Designing a minibinder for a chalcone isomerase domain-containing protein

The surface this binder covers is a patch of aromatic and other nonpolar side chains on the target's strands and loops, bordered by helices and several arginines. The target is a chalcone isomerase domain-containing protein from Roseobacteraceae, possibly a single domain of it, and the binder has 64 residues. All structures and outcomes here are predictions from a structural model, plausible but untested by experiment.

Target sequence: MPKILPLALATLMALPALPAWAEKGMNVISSAVPQAAARGEVTMRWYGFPLYDATLFTPAGAQFDWQNPVALRLIYARTIKQDAFLTATMAELERIEGKRADHPQIARKLEPCYRNASAGDHFIAQSISANQVTLWFNGIKTCDLRHTQIRERFLGIWLSDQSRSARLSKRLRGE

Starting binder sequence: MDEQEQEAFSMFENGVSKETARKILYPNIPKTGSPYGVPPEESREFVDIFVDRVYELYEKEKRQ

A model of the two together, with the target as the first chain:
């Protein structure tokens, strides 16, 4: 009695690959943002070279509001070193708000939050209150950044009209 | 078309040479690197490639 198992062939059919960005970190995002849904998405380019995709998540996809929980996901398209992240962040903060006495303290707190990123890696920044941002790298929490008004000061680098591109920030906010 | 592409295309339309376009764009690179963490020397290389690509693309488009 020949036992042939032809059914095994059907189980190996290749499914279309889901876009990698669609599933990255959604369990992390959902932990802080109720009914989290994408509000807006942009690709950040530097002289034509894609650097990262940014997605803003809001409660139920609602209109962006600084008073509500938010998450920002950055999926990198290239290698960026930890010290370069810190340098860039502090330069943008100074550009937006000017020199302030607490910038050395912010830099000290932020430095251990960053990692060397390679293409396909992601950071998630979550905030549920004005003085706190939680950073995650590839699904692993790297810090709770606690500092006066750090939600707006840090996330404003991407989300405020004083960002490097107000037009891209408006798109990221879905407006 | 993003803002950097629009700027470069405007330079091309106004007859700005590639050499002059690079001189206009290089000062936009901060001494500590780009605001996105790209080192300054690599950022200059990006500008060089970008200018060449934009001018070549729009030169071909202008002929059509």
């Amino acid at each position: 009695m020949p036992k042939i198992l032809p059914l095994a062939l059907a189980t190996l059919m290749a499914l279309p690959a889901l876009p990698a960005w669609a599933e990255k970190g959604m369990n992390v995002i959902s932990s802080a943002v109720p009914q989290a849904a994408a509000r807006g998405e942009v690709t950040m380019r530097w002289y034509g070279f894609p650097l990262y995709d940014a997605t803003l998540f809001t409660p139920a996809g609602a209109q962006f509001d600084w008073q509500n929980p938010v998450a920002l996901r950055l999926i990198y398209a290239r290698t960026i070193k930890q010290d370069a992240f810190l340098t860039a962040t502090m330069a943008e903060l100074e550009r937006i708000e000017g020199k302030r006495a607490d910038h050395p303290q912010i830099a000290r707190k932020l430095e251990p939050c960053y990692r060397n990123a390679s293409a396909g890696d992601h950071f998630i920044a979550q905030s549920i209150s004005a003085n706190q941002v939680t950073l995650w790298f590839n699904g692993i929490k790297t810090c709770d950044l606690r500092h006066t008004q750090i939600r707006e000061r840090f996330l404003g680098i991407w989300l405020s009209d004083q960002s490097r591109s107000a037009r891209l920030s408006k798109r990221l906010r879905g407006e | 078309m993003d803002e950097q592409e629009q700027e470069a295309f405007s330079m091309f339309e106004n007859g700005v040479s590639k050499e002059t376009a690079r001189k206009i764009l290089y000062p936009n690179i901060p001494k500590t690197g780009s605001p996105y963490g790209v080192p300054p020397e690599e950022s200059r290389e990006f500008v060089d490639i970008f200018v060449d690509r934009v001018y070549e693309l729009y030169e071909k488009e202008k002929r059509q």

At the start, the binder's third helix lays Phe46, Val47, Ile49 and Phe50 against target Trp46, Tyr47 and Phe49. The preceding binder loop also meets Trp46, along with target residues such as Met44 and Leu51. Binder Glu3 and Glu42 form salt bridges with target Arg167 and Arg78, respectively. Each variant is made from, and compared with, the best design so far, called the parent sequence.

Variant 1. If R53N were adopted, would it be worth keeping for binding purposes? Result: Not especially; predicted binding barely changes. Position 53 lies in the binder's third helix, where neither arginine nor asparagine makes a lasting contact with the target. The long, positive side chain therefore seems to contribute little, and the parent sequence stays as it is.

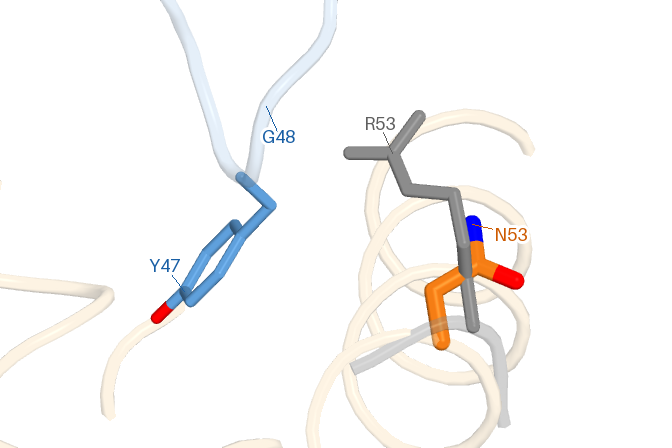
R53N is shown with the old side chain in gray, the new one in orange, and target Tyr47 and Gly48 in blue. In every panel, a dashed line is a polar contact in that particular model; the description keeps to bonds found in a majority of the models.

Variant 2. Does Y36R reduce the binder's affinity for the target? Result: Yes, predicted affinity falls sharply. Tyr36, in the binder's loop, rests against target Met44, Trp46 and Leu51, whereas the arginine variant cannot be placed reliably on the target. A charged group is probably a poor match for these nonpolar neighbors, and the mutation is dropped.

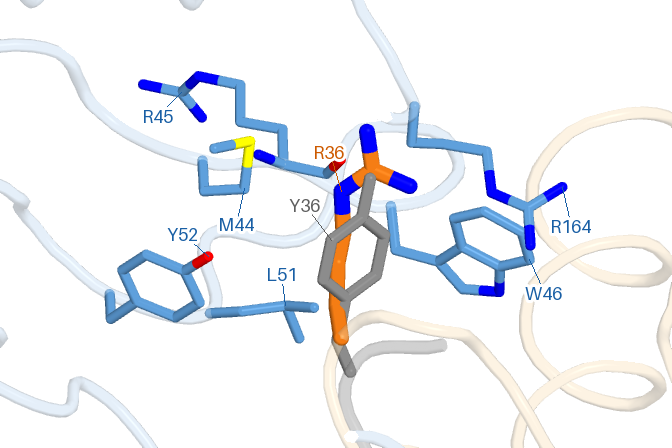
Y36R is shown with target residues including Met44, Trp46 and Leu51.

Variant 3. Should I expect S34N to boost binding? Result: No, expect a decline. Ser34 in the binder's loop lies against target Trp46, and with asparagine the model finds no convincing bound arrangement. The larger amide may fit poorly beside the tryptophan ring, so serine stays.

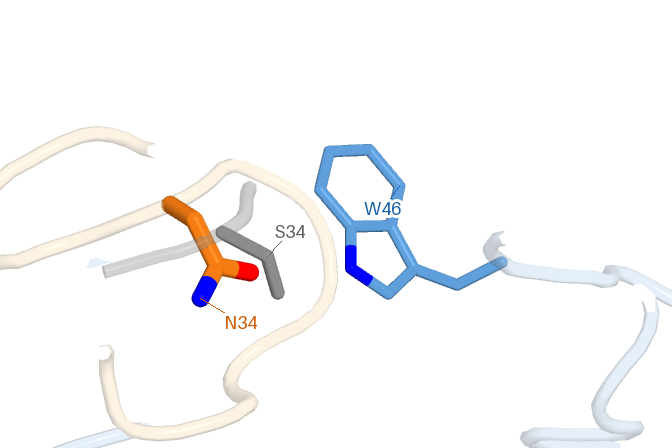
S34N is shown beside target Trp46.

Variant 4. Would Y36L and G37W together be worth keeping? Result: No, predicted binding declines steeply. In the parent's loop, Tyr36 contacts target Met44, Trp46 and Leu51, while Gly37 just grazes target Ile80, Ala84 and Ala88. The variant has no dependable placement and is discarded. Tryptophan may be too bulky for the space at glycine, but the effects of the two mutations cannot be separated.

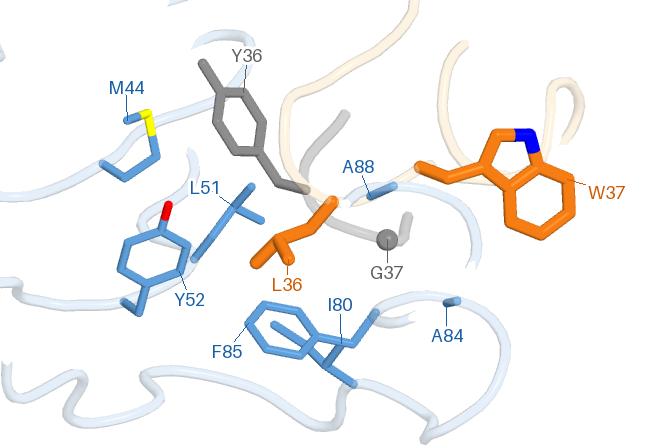
Y36L and G37W are shown with target residues including Met44, Leu51, Ile80 and Ala84.

Variant 5. Does S43K weaken the binder's hold on the target? Result: Yes, modelled affinity is much lower. Ser43, in the binder's third helix, lightly brushes target Trp46, and with lysine the binding geometry becomes uncertain. A long, charged side chain may be hard to accommodate so near that ring. The parent sequence keeps serine.

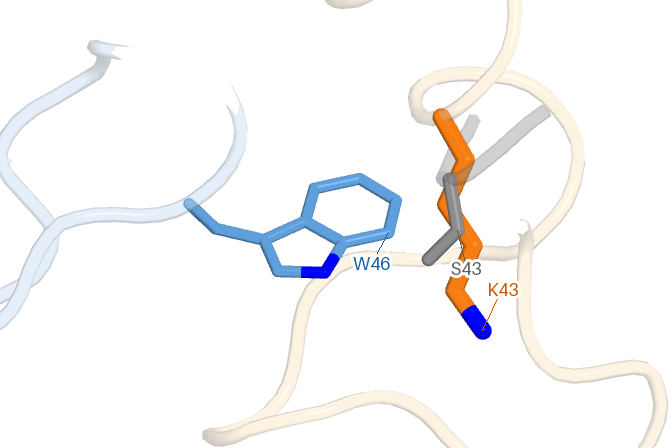
S43K is shown next to target Trp46.

Variant 6. Should I expect D2N with E42K to strengthen binding? Result: No, expect a large decline. Binder Asp2, near the chain's beginning, has only marginal contact with target Arg167, while Glu42 in the third helix forms a salt bridge with target Arg78. The variant settles into no clear position and is set aside. Putting a positive charge opposite Arg78 is a plausible cause, although losing the negative charge of Asp2 could also matter.

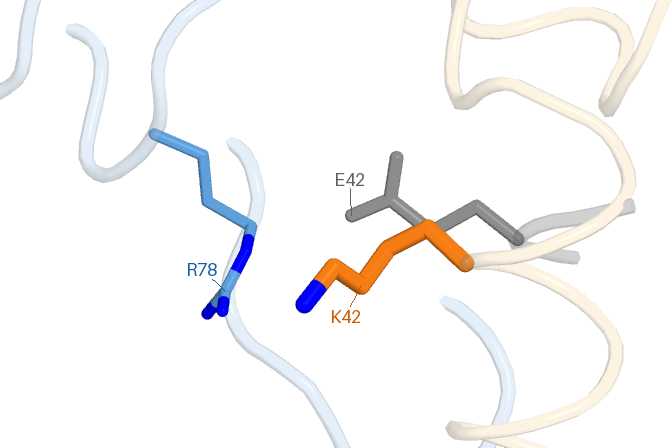
E42K is shown with target Arg78.

Variant 7. If F46V and F50L were adopted, would binding benefit? Result: No, it is predicted to suffer greatly. On the binder's third helix, Phe46 presses against target Trp46 and Phe49, and Phe50 against target Tyr47. With both rings replaced, no trustworthy complex emerges. Smaller aliphatic side chains probably cover this aromatic patch less well, though neither mutation can be blamed alone. Both phenylalanines stay.

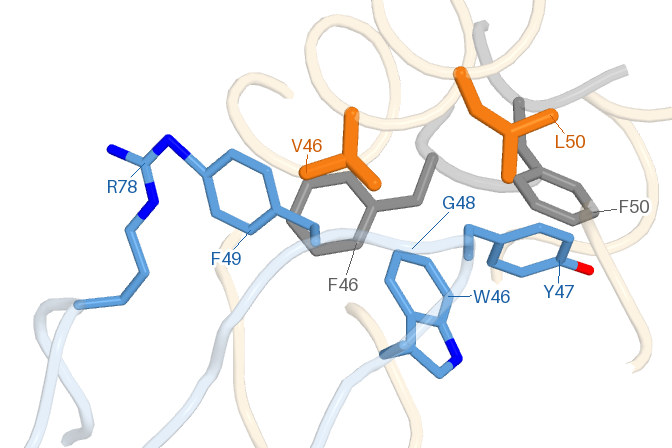
F46V and F50L are shown with target residues including Trp46, Tyr47 and Phe49.

Variant 8. Do Q6E and Y36A together reduce affinity? Result: No, predicted affinity increases. In the binder's first helix, Gln6 has no stable partner on the target, but Glu6 forms a salt bridge with target Arg167. In the loop, Ala36 keeps the tyrosine's contact with target Leu51 and trades Met44 and Trp46 for Tyr52. Binder Met1 also gains a backbone hydrogen bond to Arg167, and binder Gln4 and Pro30 now meet Trp46. Charge pairing, a closer-fitting loop or both may be responsible. This variant becomes the parent sequence.

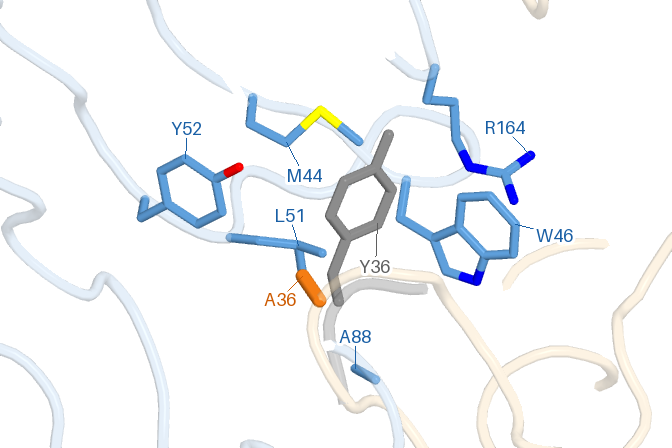
Y36A is shown with target residues including Met44, Trp46, Leu51 and Tyr52.

Variant 9. Should I expect a boost from I49L? Result: No, expect much weaker binding. Ile49 in the binder's third helix sits against target Phe49, and the leucine variant cannot be positioned with any certainty. Since the two side chains match in size and are both nonpolar, their branching may matter, but the contacts do not explain so large a loss. Isoleucine is retained.

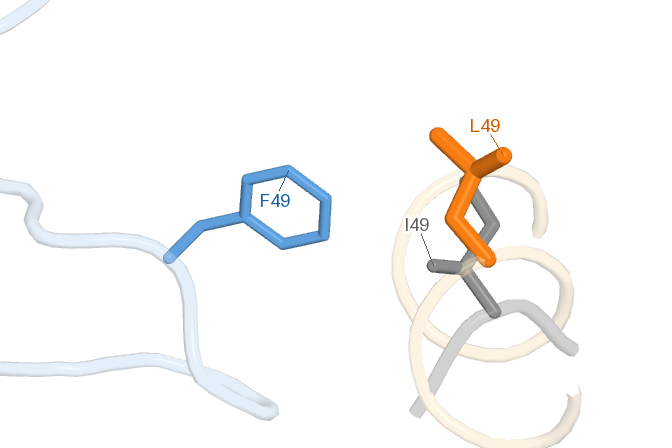
I49L is shown beside target Phe49.

Variant 10. Would A36L be worth keeping for binding purposes? Result: No, computed binding declines with it. Leucine at this binder loop position touches target Leu51 and Tyr52, just as alanine does. Elsewhere, however, binder Gln4 loses contact with target Trp46, and binder Phe50 with target Gly48. The extra bulk may shift how the binder sits without reaching any new partner, so alanine stays.

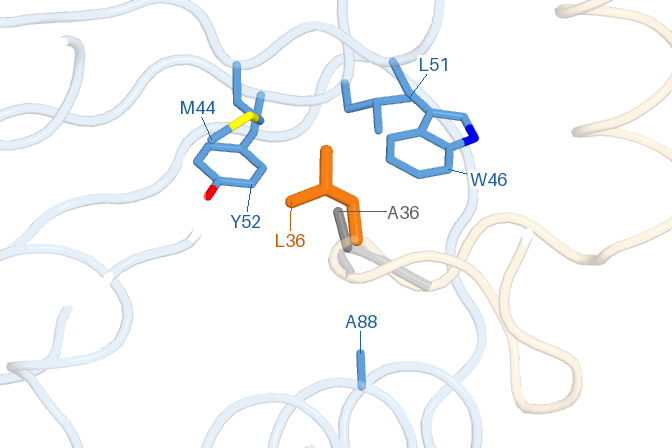
A36L is shown with target residues including Trp46, Leu51 and Tyr52.

Variant 11. Does P30A lower affinity for the target? Result: Yes, a large decrease is predicted. Pro30 in the binder's loop leans on target Trp46, and the alanine variant has no well-defined bound position. Proline both restrains a backbone and fits well against aromatic rings, so either property could be missed. The mutation is not kept.

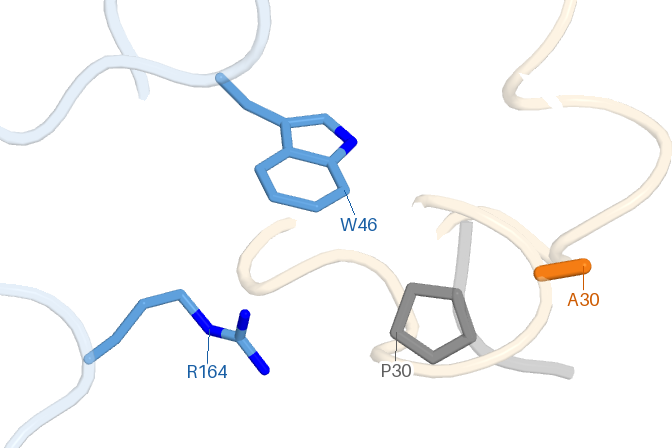
P30A is laid onto the parent's pose, with target Trp46 and Arg164 drawn.

Variant 12. Should I expect F50A to improve binding? Result: No, expect it to weaken. Phe50 in the binder's third helix covers target Tyr47 and Gly48, while alanine reaches only Tyr47. Binder Leu25 also leaves Tyr47, and hydrogen bonds are lost from binder Gln4 to the Tyr47 backbone and from binder Met1 to target Arg167. Binder Asp2 gains contacts with target Arg45 and Tyr47, including a hydrogen bond to the latter's backbone, but these apparently fail to compensate. Phenylalanine stays.

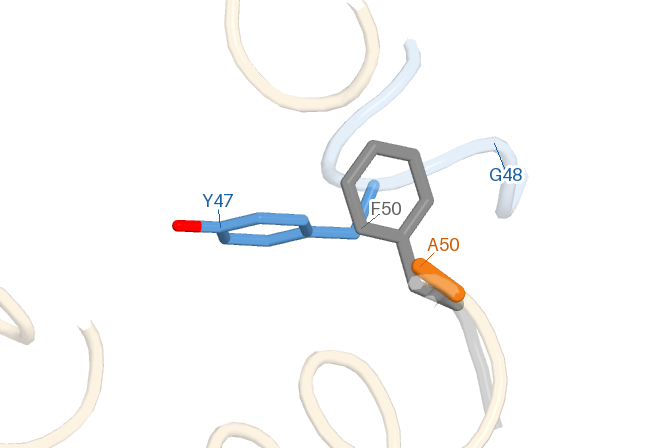
F50A is shown with target Tyr47 and Gly48.

Variant 13. If E3K were adopted, would it earn its place? Result: No, predicted binding is far poorer. In the parent's first helix, Glu3 hydrogen-bonds to target Ser165 and lies along target Arg167. With lysine, the model cannot settle on a complex, plausibly because a positive charge now faces the arginine. The parent sequence is unchanged.

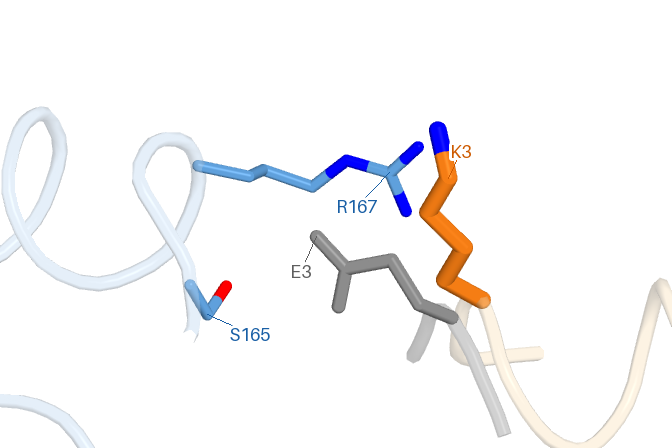
E3K is overlaid on the parent's pose, beside target Ser165 and Arg167.

Variant 14. Does G37E reduce the binder's affinity? Result: Yes, computed affinity drops greatly. Gly37 in the binder's loop skims target Ile80, Ala84 and Ala88, and the glutamate variant lacks a reliable placement. This nonpolar spot may leave little room for a charged side chain, or the loop may need glycine's backbone freedom. Glycine remains.

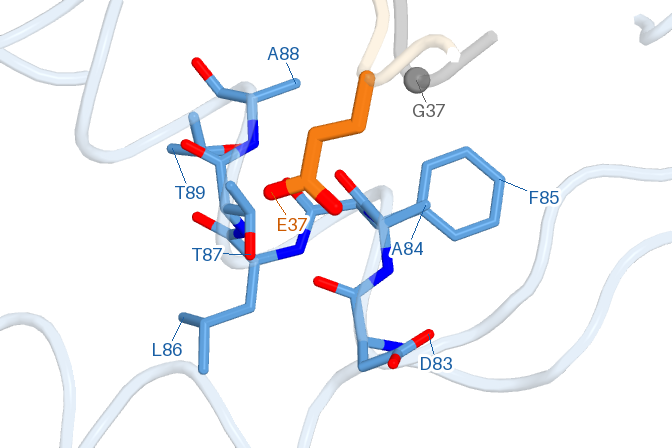
G37E is laid onto the parent's pose, with target residues including Ala84, Thr87 and Ala88.

Variant 15. Should I expect G37A with S43D to boost binding? Result: No, expect a steep decline. Binder Gly37 makes only glancing contact with target Ile80, Ala84 and Ala88, but in this parent Ser43 both touches and hydrogen-bonds to target Trp46. The variant yields no credible bound structure and is dropped. A methyl group may disturb the loop, or aspartate may be costly to bury beside the tryptophan; this pair cannot tell us which.

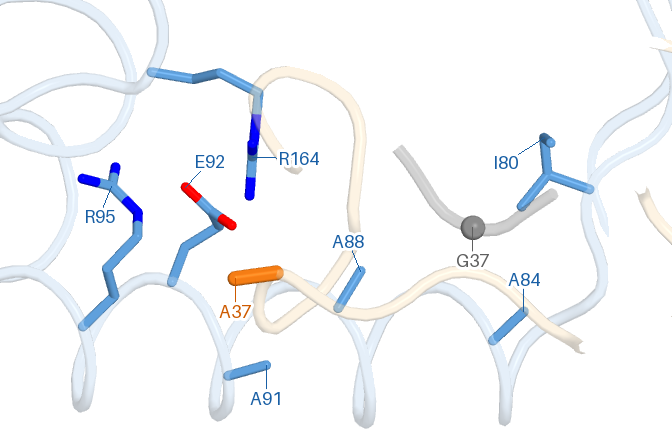
G37A is overlaid on the parent's pose, with target residues including Ile80, Ala84 and Ala88.

Variant 16. Would L57A be worth keeping? Result: Yes, predicted binding improves with it. Position 57 is in the binder's third helix, and neither leucine nor alanine holds a persistent contact with the target, so the contacts do not explain the gain. The mutation joins Q6E and Y36A in the parent sequence.

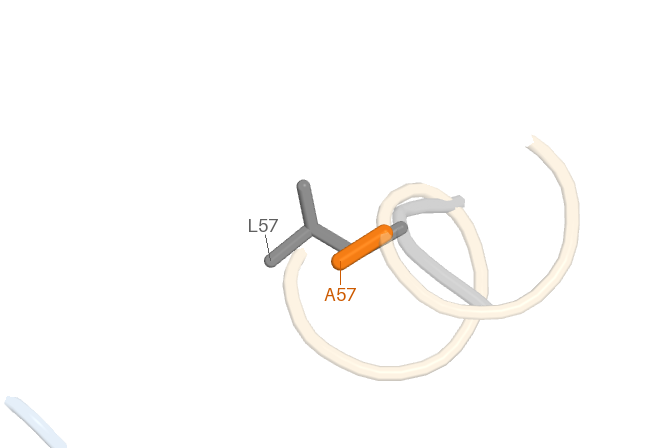
L57A is shown with no target residue near enough to be drawn.

Variant 17. Does F46L reduce affinity for the target? Result: Yes, modelled affinity falls a long way. Leucine in the binder's third helix keeps the phenylalanine's contacts with target Trp46 and Phe49 and adds Arg78. Binder Ile29 and Val47 also reach Trp46, and binder Arg53 reaches Phe49. However, binder Glu3 loses its hydrogen bond to target Ser165, along with its packing and salt bridge with target Arg167. The aromatic ring may seat the binder in a way that preserves those interactions, and it is retained.

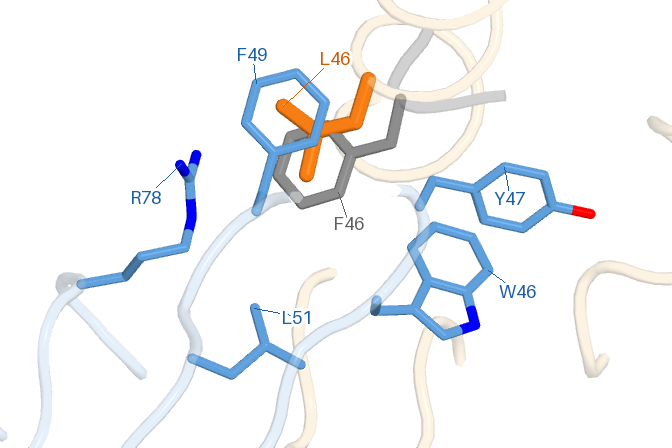
F46L is shown with target residues including Trp46, Phe49 and Arg78.

Variant 18. Should I expect N28Q to boost binding? Result: Yes, a boost is predicted. In the binder's second helix, asparagine and the longer glutamine both only brush target Tyr47, and binder Phe50 loses its contact with target Gly48. These contacts leave the improvement unexplained. The mutation is carried into the parent sequence.

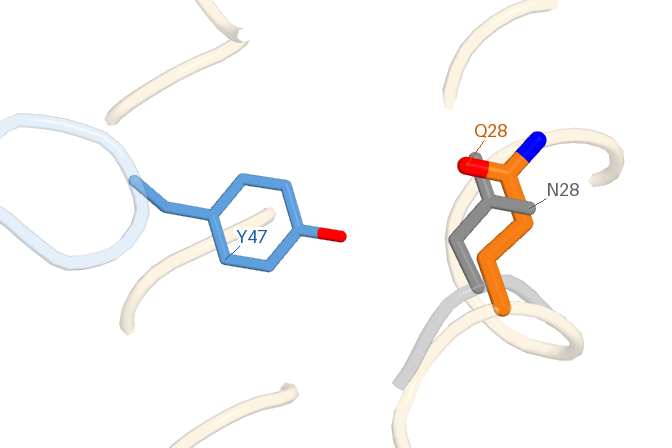
N28Q is shown near target Tyr47.

The best design overall combines Q6E, N28Q, Y36A and L57A. It is predicted to bind far better than the starting design, and its interface is modelled with confidence.

Final binder sequence: MDEQEEEAFSMFENGVSKETARKILYPQIPKTGSPAGVPPEESREFVDIFVDRVYEAYEKEKRQ

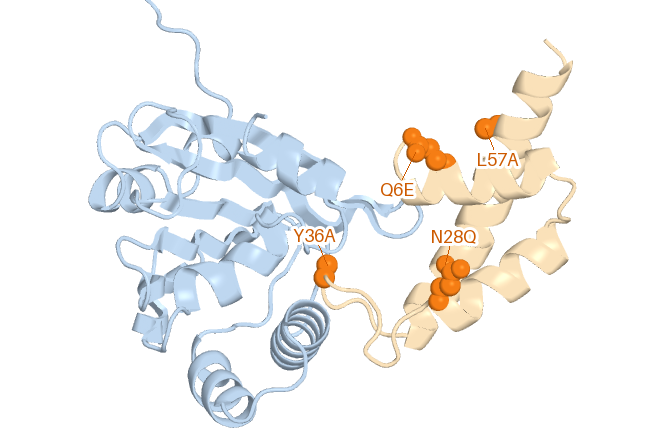
The whole final complex is shown with the target in pale blue, the binder in pale orange, and side chains that differ from the start as orange spheres.

Against this target, the predictions favor a close nonpolar fit over Trp46, Tyr47 and Phe49. The binder supplies it with aromatic rings at positions 46 and 50, isoleucine at 49 and proline at 30. Even conservative changes to leucine at 46 or 49 are strongly disfavored, and a variant can gain contacts while losing predicted affinity.

Nearby, the predictions favor small binder residues: serine at 34 and 43 beside target Trp46, alanine at 36 against target Leu51 and Tyr52, and glycine at 37. Added bulk or charge is best avoided at these positions. Around the patch, they favor glutamates at binder positions 3 and 6 for target Arg167 and at 42 for target Arg78, and disfavor lysine at 3 or 42, although positions 6 and 42 are tested only in paired mutations. Binder Gln28 and Ala57 also improve predicted binding, despite having little or no direct contact with the target.